Target, the SKP1 component POZ domain-containing protein of Eucalyptus: MSSSRKIVLESSDKESFEVEVAVALECQTIKHMIEDDCAGDGIPLPNVSSKILSKIIEFCRKHVDADRERAGSASPAAADDELKAWDAEFIKVDQATLFDLILQII

Starting nanobody, numbered sequentially along the chain: QVQLQESGGGLVQAGGSLRLSCAASGTVSSILYMGWYRQAPGKERELVAGILEGGSTIYADSVKSRFTISRDNAKNTVYLQMNSLKPEDTAVYYCAAIGPRRLLQPYWGQGTQVTVSS

All structures and binding outcomes here are computed predictions, and none comes from an assay.

## Trial 1: position 101

The binder's Arg101, in CDR3, has no stable contact with the target. What does Arg101→Phe do?

Result: A predicted loss. The ring reaches target Phe59, Phe90, Leu98 and Leu101, but binder Leu47, Leu104 and Pro106 each lose a contact. Fitting it in may disturb the existing packing. The starting design remains the parent, the best design so far, on which each trial builds.

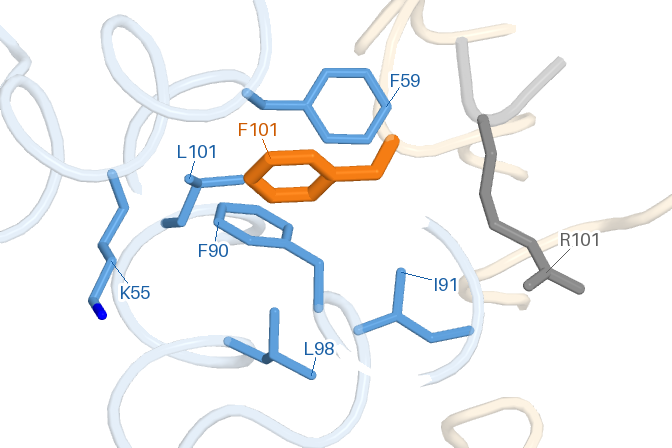
Arg101→Phe near target Phe59, Phe90, Leu98 and Leu101, with the old side chain gray, the new one orange and target residues blue. Only one of the repeated predictions is pictured each time, with dashes for its possible hydrogen bonds; the description keeps to bonds found in a majority of the models.

## Trial 2: positions 58 and 102

Binder Ile58 rests on target Phe99, and binder Arg102 forms a salt bridge with target Glu26. How do Ile58→Thr and Arg102→Ser fare?

Result: The pair is disfavored by the calculation, which finds no reliable binding pose. Reduced hydrophobic contact or the missing charge could be responsible.

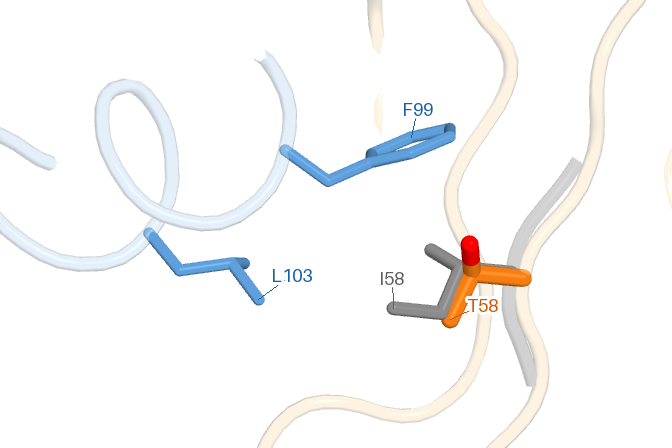
Ile58→Thr near target Phe99 and Leu103, with the variant laid onto the parent's pose.

## Trial 3: positions 58, 98 and 103

Binder Ile58 touches target Phe99, binder Ile98 meets target Ile102, Ile105 and Ile106, and binder Leu103 grazes target Glu26, Cys27 and Gln28. What follows from Ile58→Ser, Ile98→Val and Leu103→Gly?

Result: Predicted affinity decreases, and the pose is uncertain. Every swap removes nonpolar bulk, which may leave too little to hold the interface.

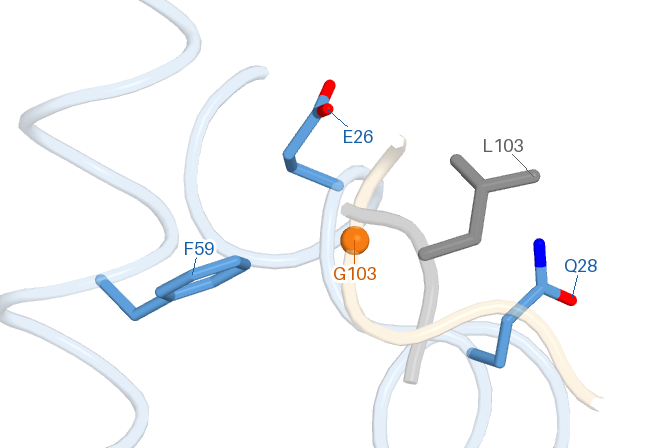
Binder Leu103→Gly near target Glu26, Gln28 and Phe59.

## Trial 4: positions 50, 103 and 106

Binder Gly50 brushes target Phe99, binder Leu103 skims target Glu26 to Gln28, and binder Pro106 lies against target Ile106. What about Gly50→Ile, Leu103→Asn and Pro106→Leu?

Result: A large predicted loss, with no dependable pose. Replacing glycine and proline can reshape loops, but no contacts are available to explain this outcome.

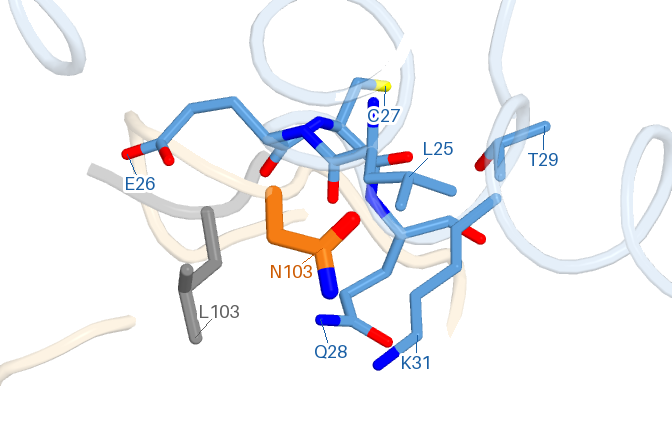
Binder Leu103→Asn near target Glu26, Cys27 and Gln28, with the variant laid onto the parent's pose.

## Trial 5: positions 58, 102 and 104

Binder Ile58 contacts target Phe99, binder Arg102 pairs with target Glu26, and binder Leu104 touches target Phe59 and Ile105. How do Ile58→Val, Arg102→Lys and Leu104→Met compare?

Result: A large predicted gain, and this becomes the parent. Met104 adds target Cys27, Ile56 and Cys60, plus a backbone-to-backbone hydrogen bond with Gln28. Val58 adds target Leu103, while Lys102 has no stable partner. The unchanged binder Arg101 now engages target Asp80, Lys84 and Asp87. CDR3 seems better seated, though no single swap can take the credit.

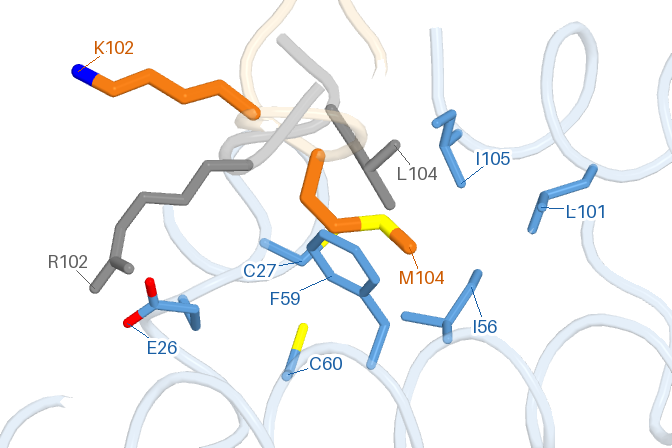
Leu104→Met and Arg102→Lys near target Glu26, Cys27, Ile56, Phe59 and Cys60.

## Trial 6: position 101

Binder Arg101 forms salt bridges with target Asp80 and Asp87 and leans on Lys84, with the like-charged Arg70 nearby. What does Arg101→Tyr do?

Result: It is predicted to be strongly deleterious. Tyrosine keeps only the Lys84 contact. The salt bridges apparently outweigh any repulsion from Arg70.

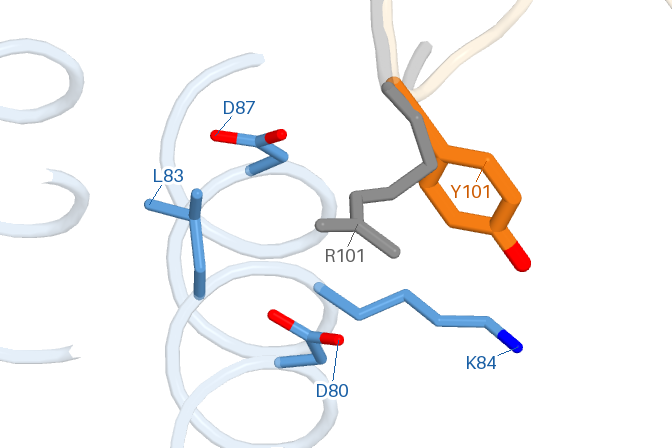
Arg101→Tyr near target Asp80, Leu83, Lys84 and Asp87.

## Trial 7: positions 98 and 101

Binder Ile98 sits against target Ile105, and binder Arg101 bridges target Asp80 and Asp87. How do Ile98→Asn and Arg101→Phe fare?

Result: Predicted affinity decreases sharply. Asn98 only grazes target Ile106, and Phe101 lies on target Leu83, Lys84 and Asp87 without pairing charges. Binder Met104 also loses its bond to target Gln28. Trial 6 makes the missing arginine a likely cause.

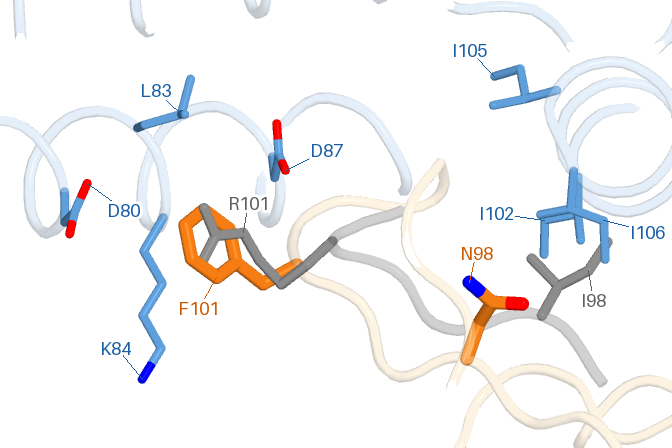
Arg101→Phe and Ile98→Asn near target Asp80, Asp87, Ile105 and Ile106.

## Trial 8: position 52

Binder Leu52, in CDR2, nestles against target Leu98 and Phe99. What happens with Leu52→Phe?

Result: The calculation strongly disfavors it and settles on no trustworthy pose. The site may lack room for a rigid ring.

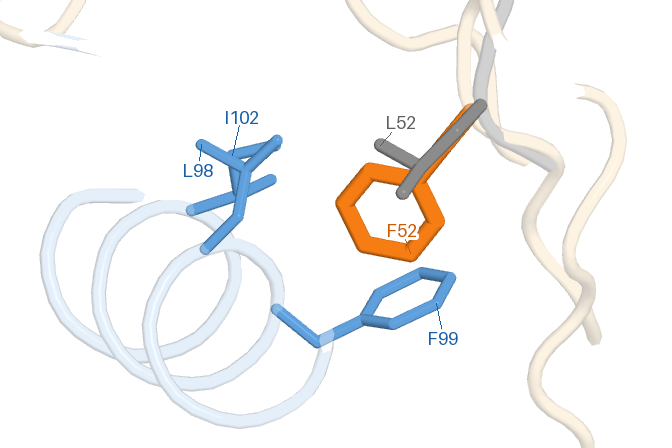
Leu52→Phe near target Leu98, Phe99 and Ile102, with the variant laid onto the parent's pose.

## Trial 9: positions 101, 102 and 104

Binder Arg101 pairs with target Asp80 and Asp87, binder Lys102 has no steady partner, and binder Met104 fills the pocket of target Cys27, Ile56, Phe59, Cys60 and Ile105. What do Arg101→Phe, Lys102→Arg and Met104→Phe do together?

Result: A predicted loss. Phe104 keeps the pocket contacts but lacks the backbone bond to target Gln28. Arg102 gains target His63, a salt bridge with Asp67 and a hydrogen bond to Asp87. These may fail to offset the salt bridges lost with Phe101.

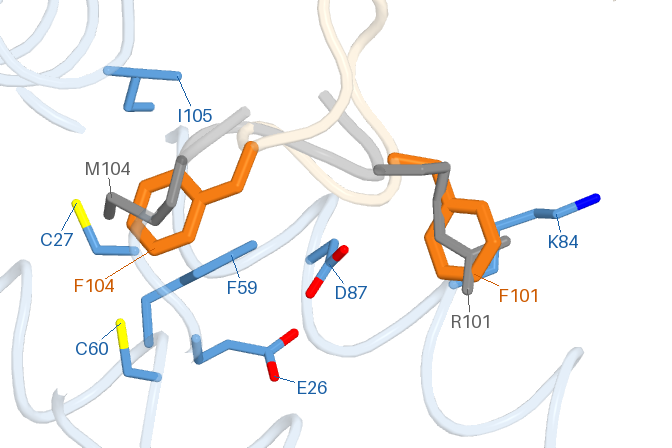
Met104→Phe and Arg101→Phe near target Cys27, Phe59, Lys84 and Asp87.

## Trial 10: position 104

Binder Met104 occupies that same pocket and bonds to the backbone of target Gln28. What does Met104→Phe do alone?

Result: It is predicted to be beneficial and gives the new parent. Phe104 trades target Cys60 for Leu101 and keeps the backbone bond, while binder Gln105 gains a hydrogen bond to target Glu26. The ring probably fills the hydrophobic pocket better. The loss in trial 9 therefore seems to come from its other swaps.

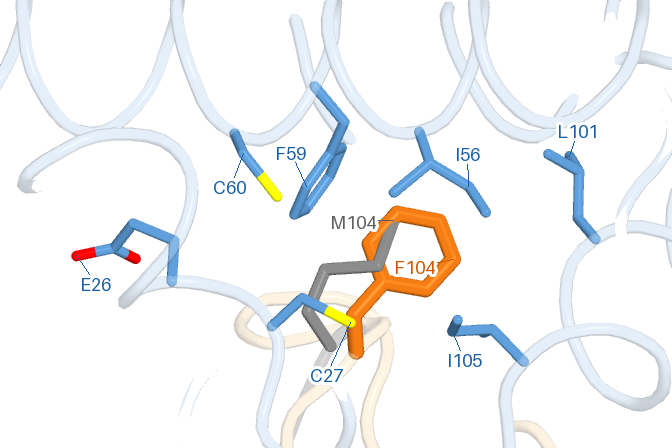
Met104→Phe near target Cys27, Ile56, Phe59, Leu101 and Ile105.

## Trial 11: position 101

Binder Arg101 still bridges target Asp80 and Asp87, beside Lys84. How does Arg101→Phe fare in this parent?

Result: A large predicted loss. The ring touches target Leu83, Lys84 and Asp87, but the salt bridges vanish, as do the hydrogen bonds from binder Phe104 to target Gln28 and binder Gln105 to target Glu26. Arginine may steady the whole loop.

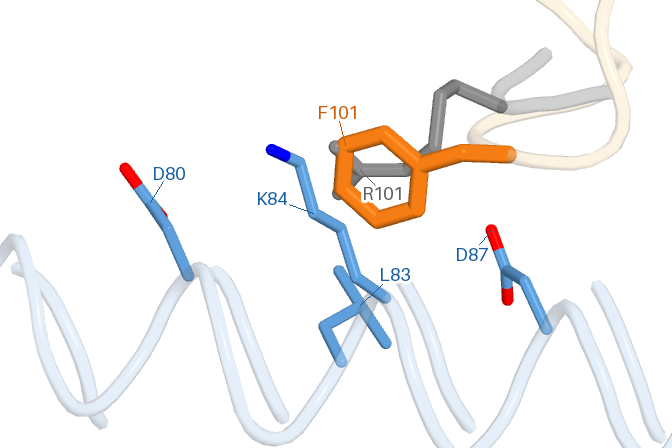
Arg101→Phe near target Asp80, Leu83, Lys84 and Asp87.

## Trial 12: positions 33, 57 and 101

Binder Tyr33 covers target Phe99, Ile102 and Leu103, binder Thr57 grazes target Phe99, and binder Arg101 holds its salt bridges. What follows from Tyr33→Thr, Thr57→Asn and Arg101→Tyr?

Result: Predicted affinity decreases greatly, and the pose shifts. Thr33 retains only Phe99, and Asn57 has no stable contact. Tyr101 hydrogen-bonds to target Asp80 and Asp87, probably a poor substitute for charge pairing, though the swaps cannot be separated.

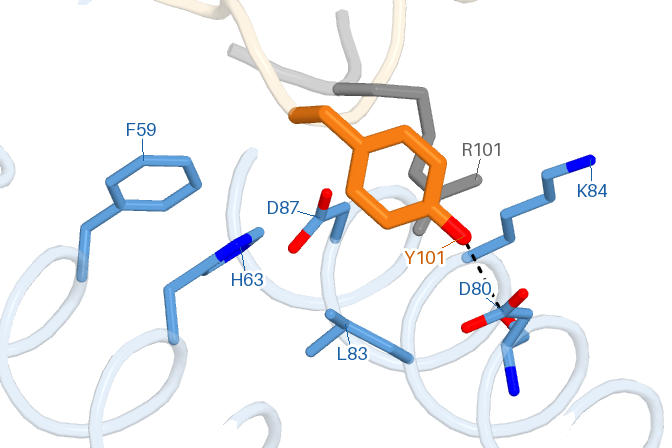
Arg101→Tyr near target His63, Asp80, Leu83, Lys84 and Asp87.

## Trial 13: position 33

Binder Tyr33, in CDR1, spans target Phe99, Ile102 and Leu103. What does Tyr33→Gly do?

Result: It is strongly disfavored by the calculation, and no convincing pose emerges. Removing the ring likely leaves a gap over this hydrophobic helix face.

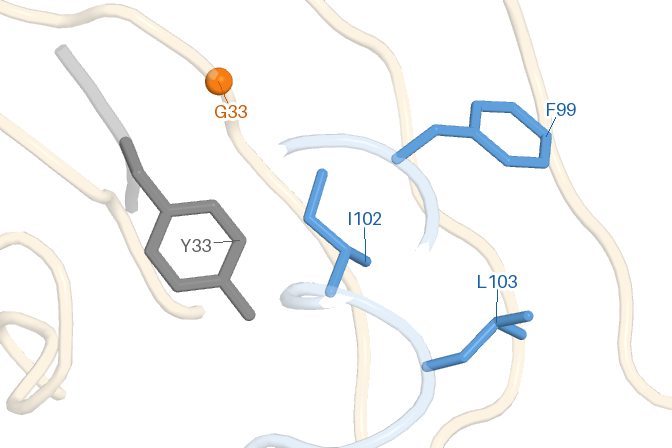
Tyr33→Gly near target Phe99, Ile102 and Leu103.

## Trial 14: positions 98 and 100

Binder Ile98 contacts target Ile102 and Ile106, while binder Pro100 lightly touches target Phe59, Asp87 and Ile91. How do Ile98→Asn and Pro100→Lys fare?

Result: A predicted gain, and both swaps carry forward. Lys100 rests on target Ile91, while Asn98 only brushes target Ile102. The contacts do not explain the gain well, although removing proline might let the loop relax.

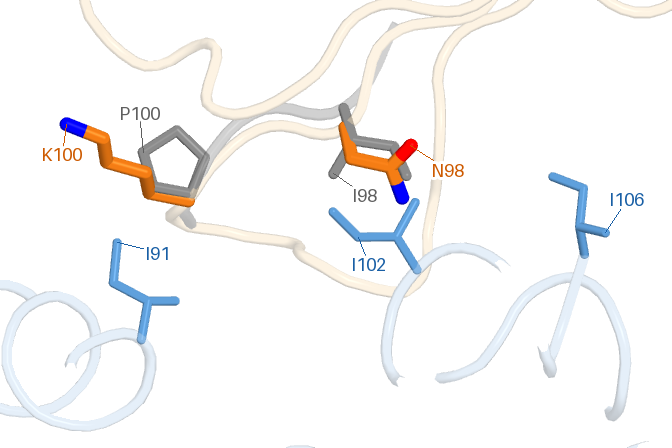
Pro100→Lys and Ile98→Asn near target Ile91, Ile102 and Ile106.

## Trial 15: position 104

Binder Phe104 now touches target Cys27, Ile56, Phe59, Phe90, Leu101 and Ile105, and bonds to Gln28. What does Phe104→Ile do?

Result: Predicted affinity decreases steeply. Isoleucine keeps only Cys27, Ile56 and Ile105, the Gln28 bond goes, and binder Lys102 loses the salt bridge it has with target Glu26 in the parent. The shorter, branched side chain probably underfills the pocket.

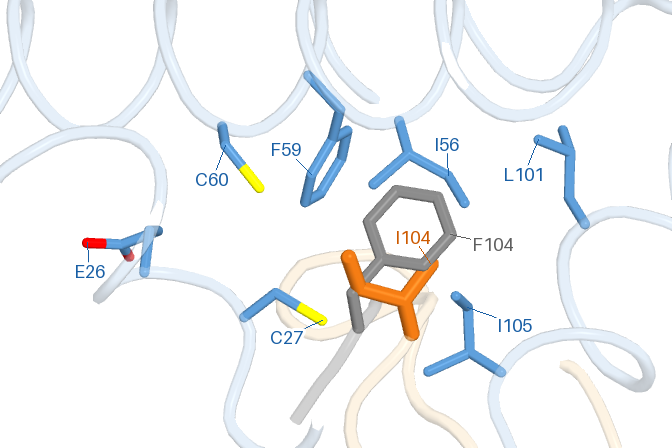
Phe104→Ile near target Cys27, Ile56, Phe59, Leu101 and Ile105.

## Trial 16: positions 32, 58 and 105

Binder Leu32 meets target Ile91 and Leu98, binder Val58 meets target Phe99 and Leu103, and binder Gln105 hydrogen-bonds to target Glu26. What about Leu32→Trp, Val58→Leu and Gln105→Asn?

Result: The set is predicted to be strongly deleterious. Trp32 keeps only Ile91, Leu58 keeps only Phe99, and Asn105 loses the hydrogen bonds. Binder Ser56 also releases target Gln95. Added bulk may push the surfaces apart, and asparagine may be too short.

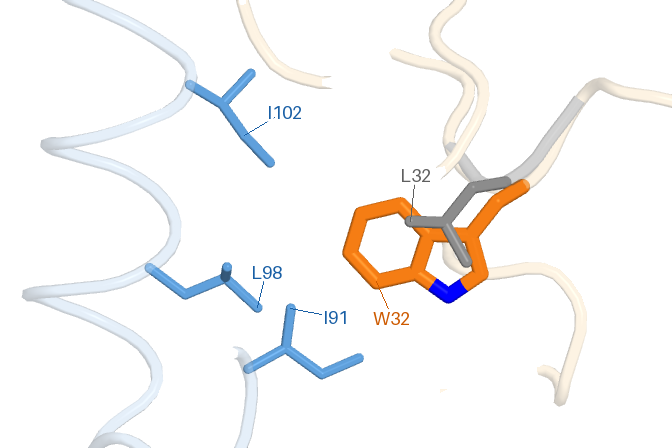
Leu32→Trp near target Ile91, Leu98 and Ile102, with the parent laid onto the new pose.

## Trial 17: positions 56, 102 and 104

Binder Ser56 hydrogen-bonds to target Gln95 and touches Phe99, binder Lys102 pairs with target Glu26, and binder Phe104 fills its pocket. What do Ser56→Gly, Lys102→Arg and Phe104→Leu do?

Result: A large predicted loss. Gly56 loses the hydrogen bond, Arg102 finds no steady partner, and Leu104 misses target Phe90, Leu101 and Ile105. Any of these could contribute.

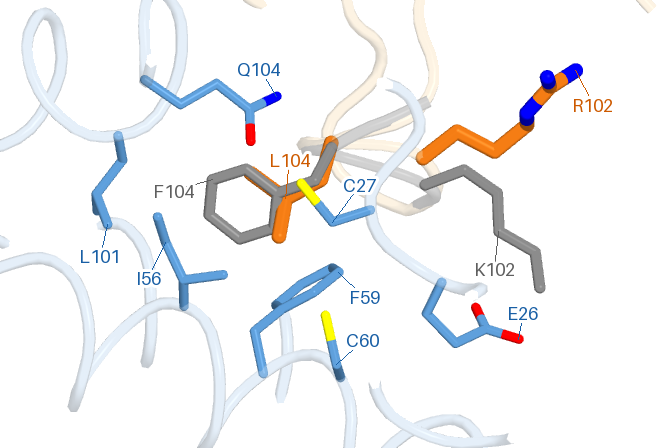
Phe104→Leu and Lys102→Arg near target Glu26, Cys27, Ile56, Phe59 and Leu101.

## What the predictions favor

The best design comes from trial 14. It carries Ile58→Val, Ile98→Asn, Pro100→Lys, Arg102→Lys and Leu104→Phe, has a confidently modelled interface, and shows a large predicted gain over the start.

Its sequence: QVQLQESGGGLVQAGGSLRLSCAASGTVSSILYMGWYRQAPGKERELVAGILEGGSTVYADSVKSRFTISRDNAKNTVYLQMNSLKPEDTAVYYCAANGKRKLFQPYWGQGTQVTVSS

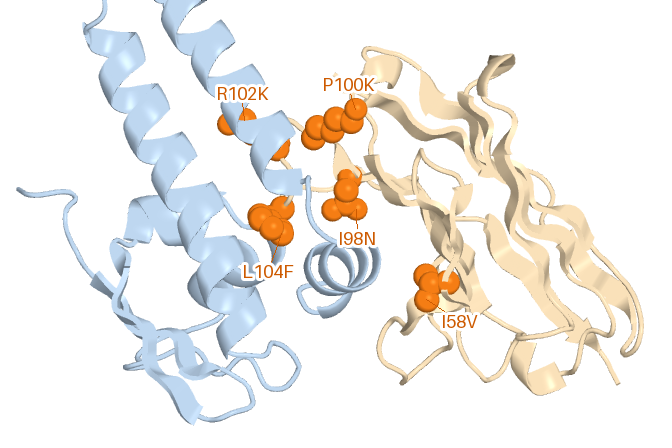
The whole complex, with the target pale blue, the binder pale orange and side chains that differ from the start as orange spheres.

The predictions favor phenylalanine at binder position 104, filling the pocket around target Cys27, Ile56, Phe59 and Ile105. Methionine does less well and isoleucine much worse. Once CDR3 is seated there, position 101 needs arginine facing target Asp80 and Asp87, and aromatic replacements are disfavored.

The target helix bearing Leu98, Phe99, Ile102 and Leu103 calls for closely fitted hydrophobic cover from binder Leu32, Tyr33, Leu52 and Val58. Avoid stripping the ring from position 33 or adding one at 52.

Polar contacts complete the modelled interface: binder Ser56 with target Gln95, binder Lys102 and Gln105 with target Glu26, and the CDR3 backbone with target Gln28. Those side chains were changed only in combinations, as were Asn98 and Lys100, so their individual worth is less certain.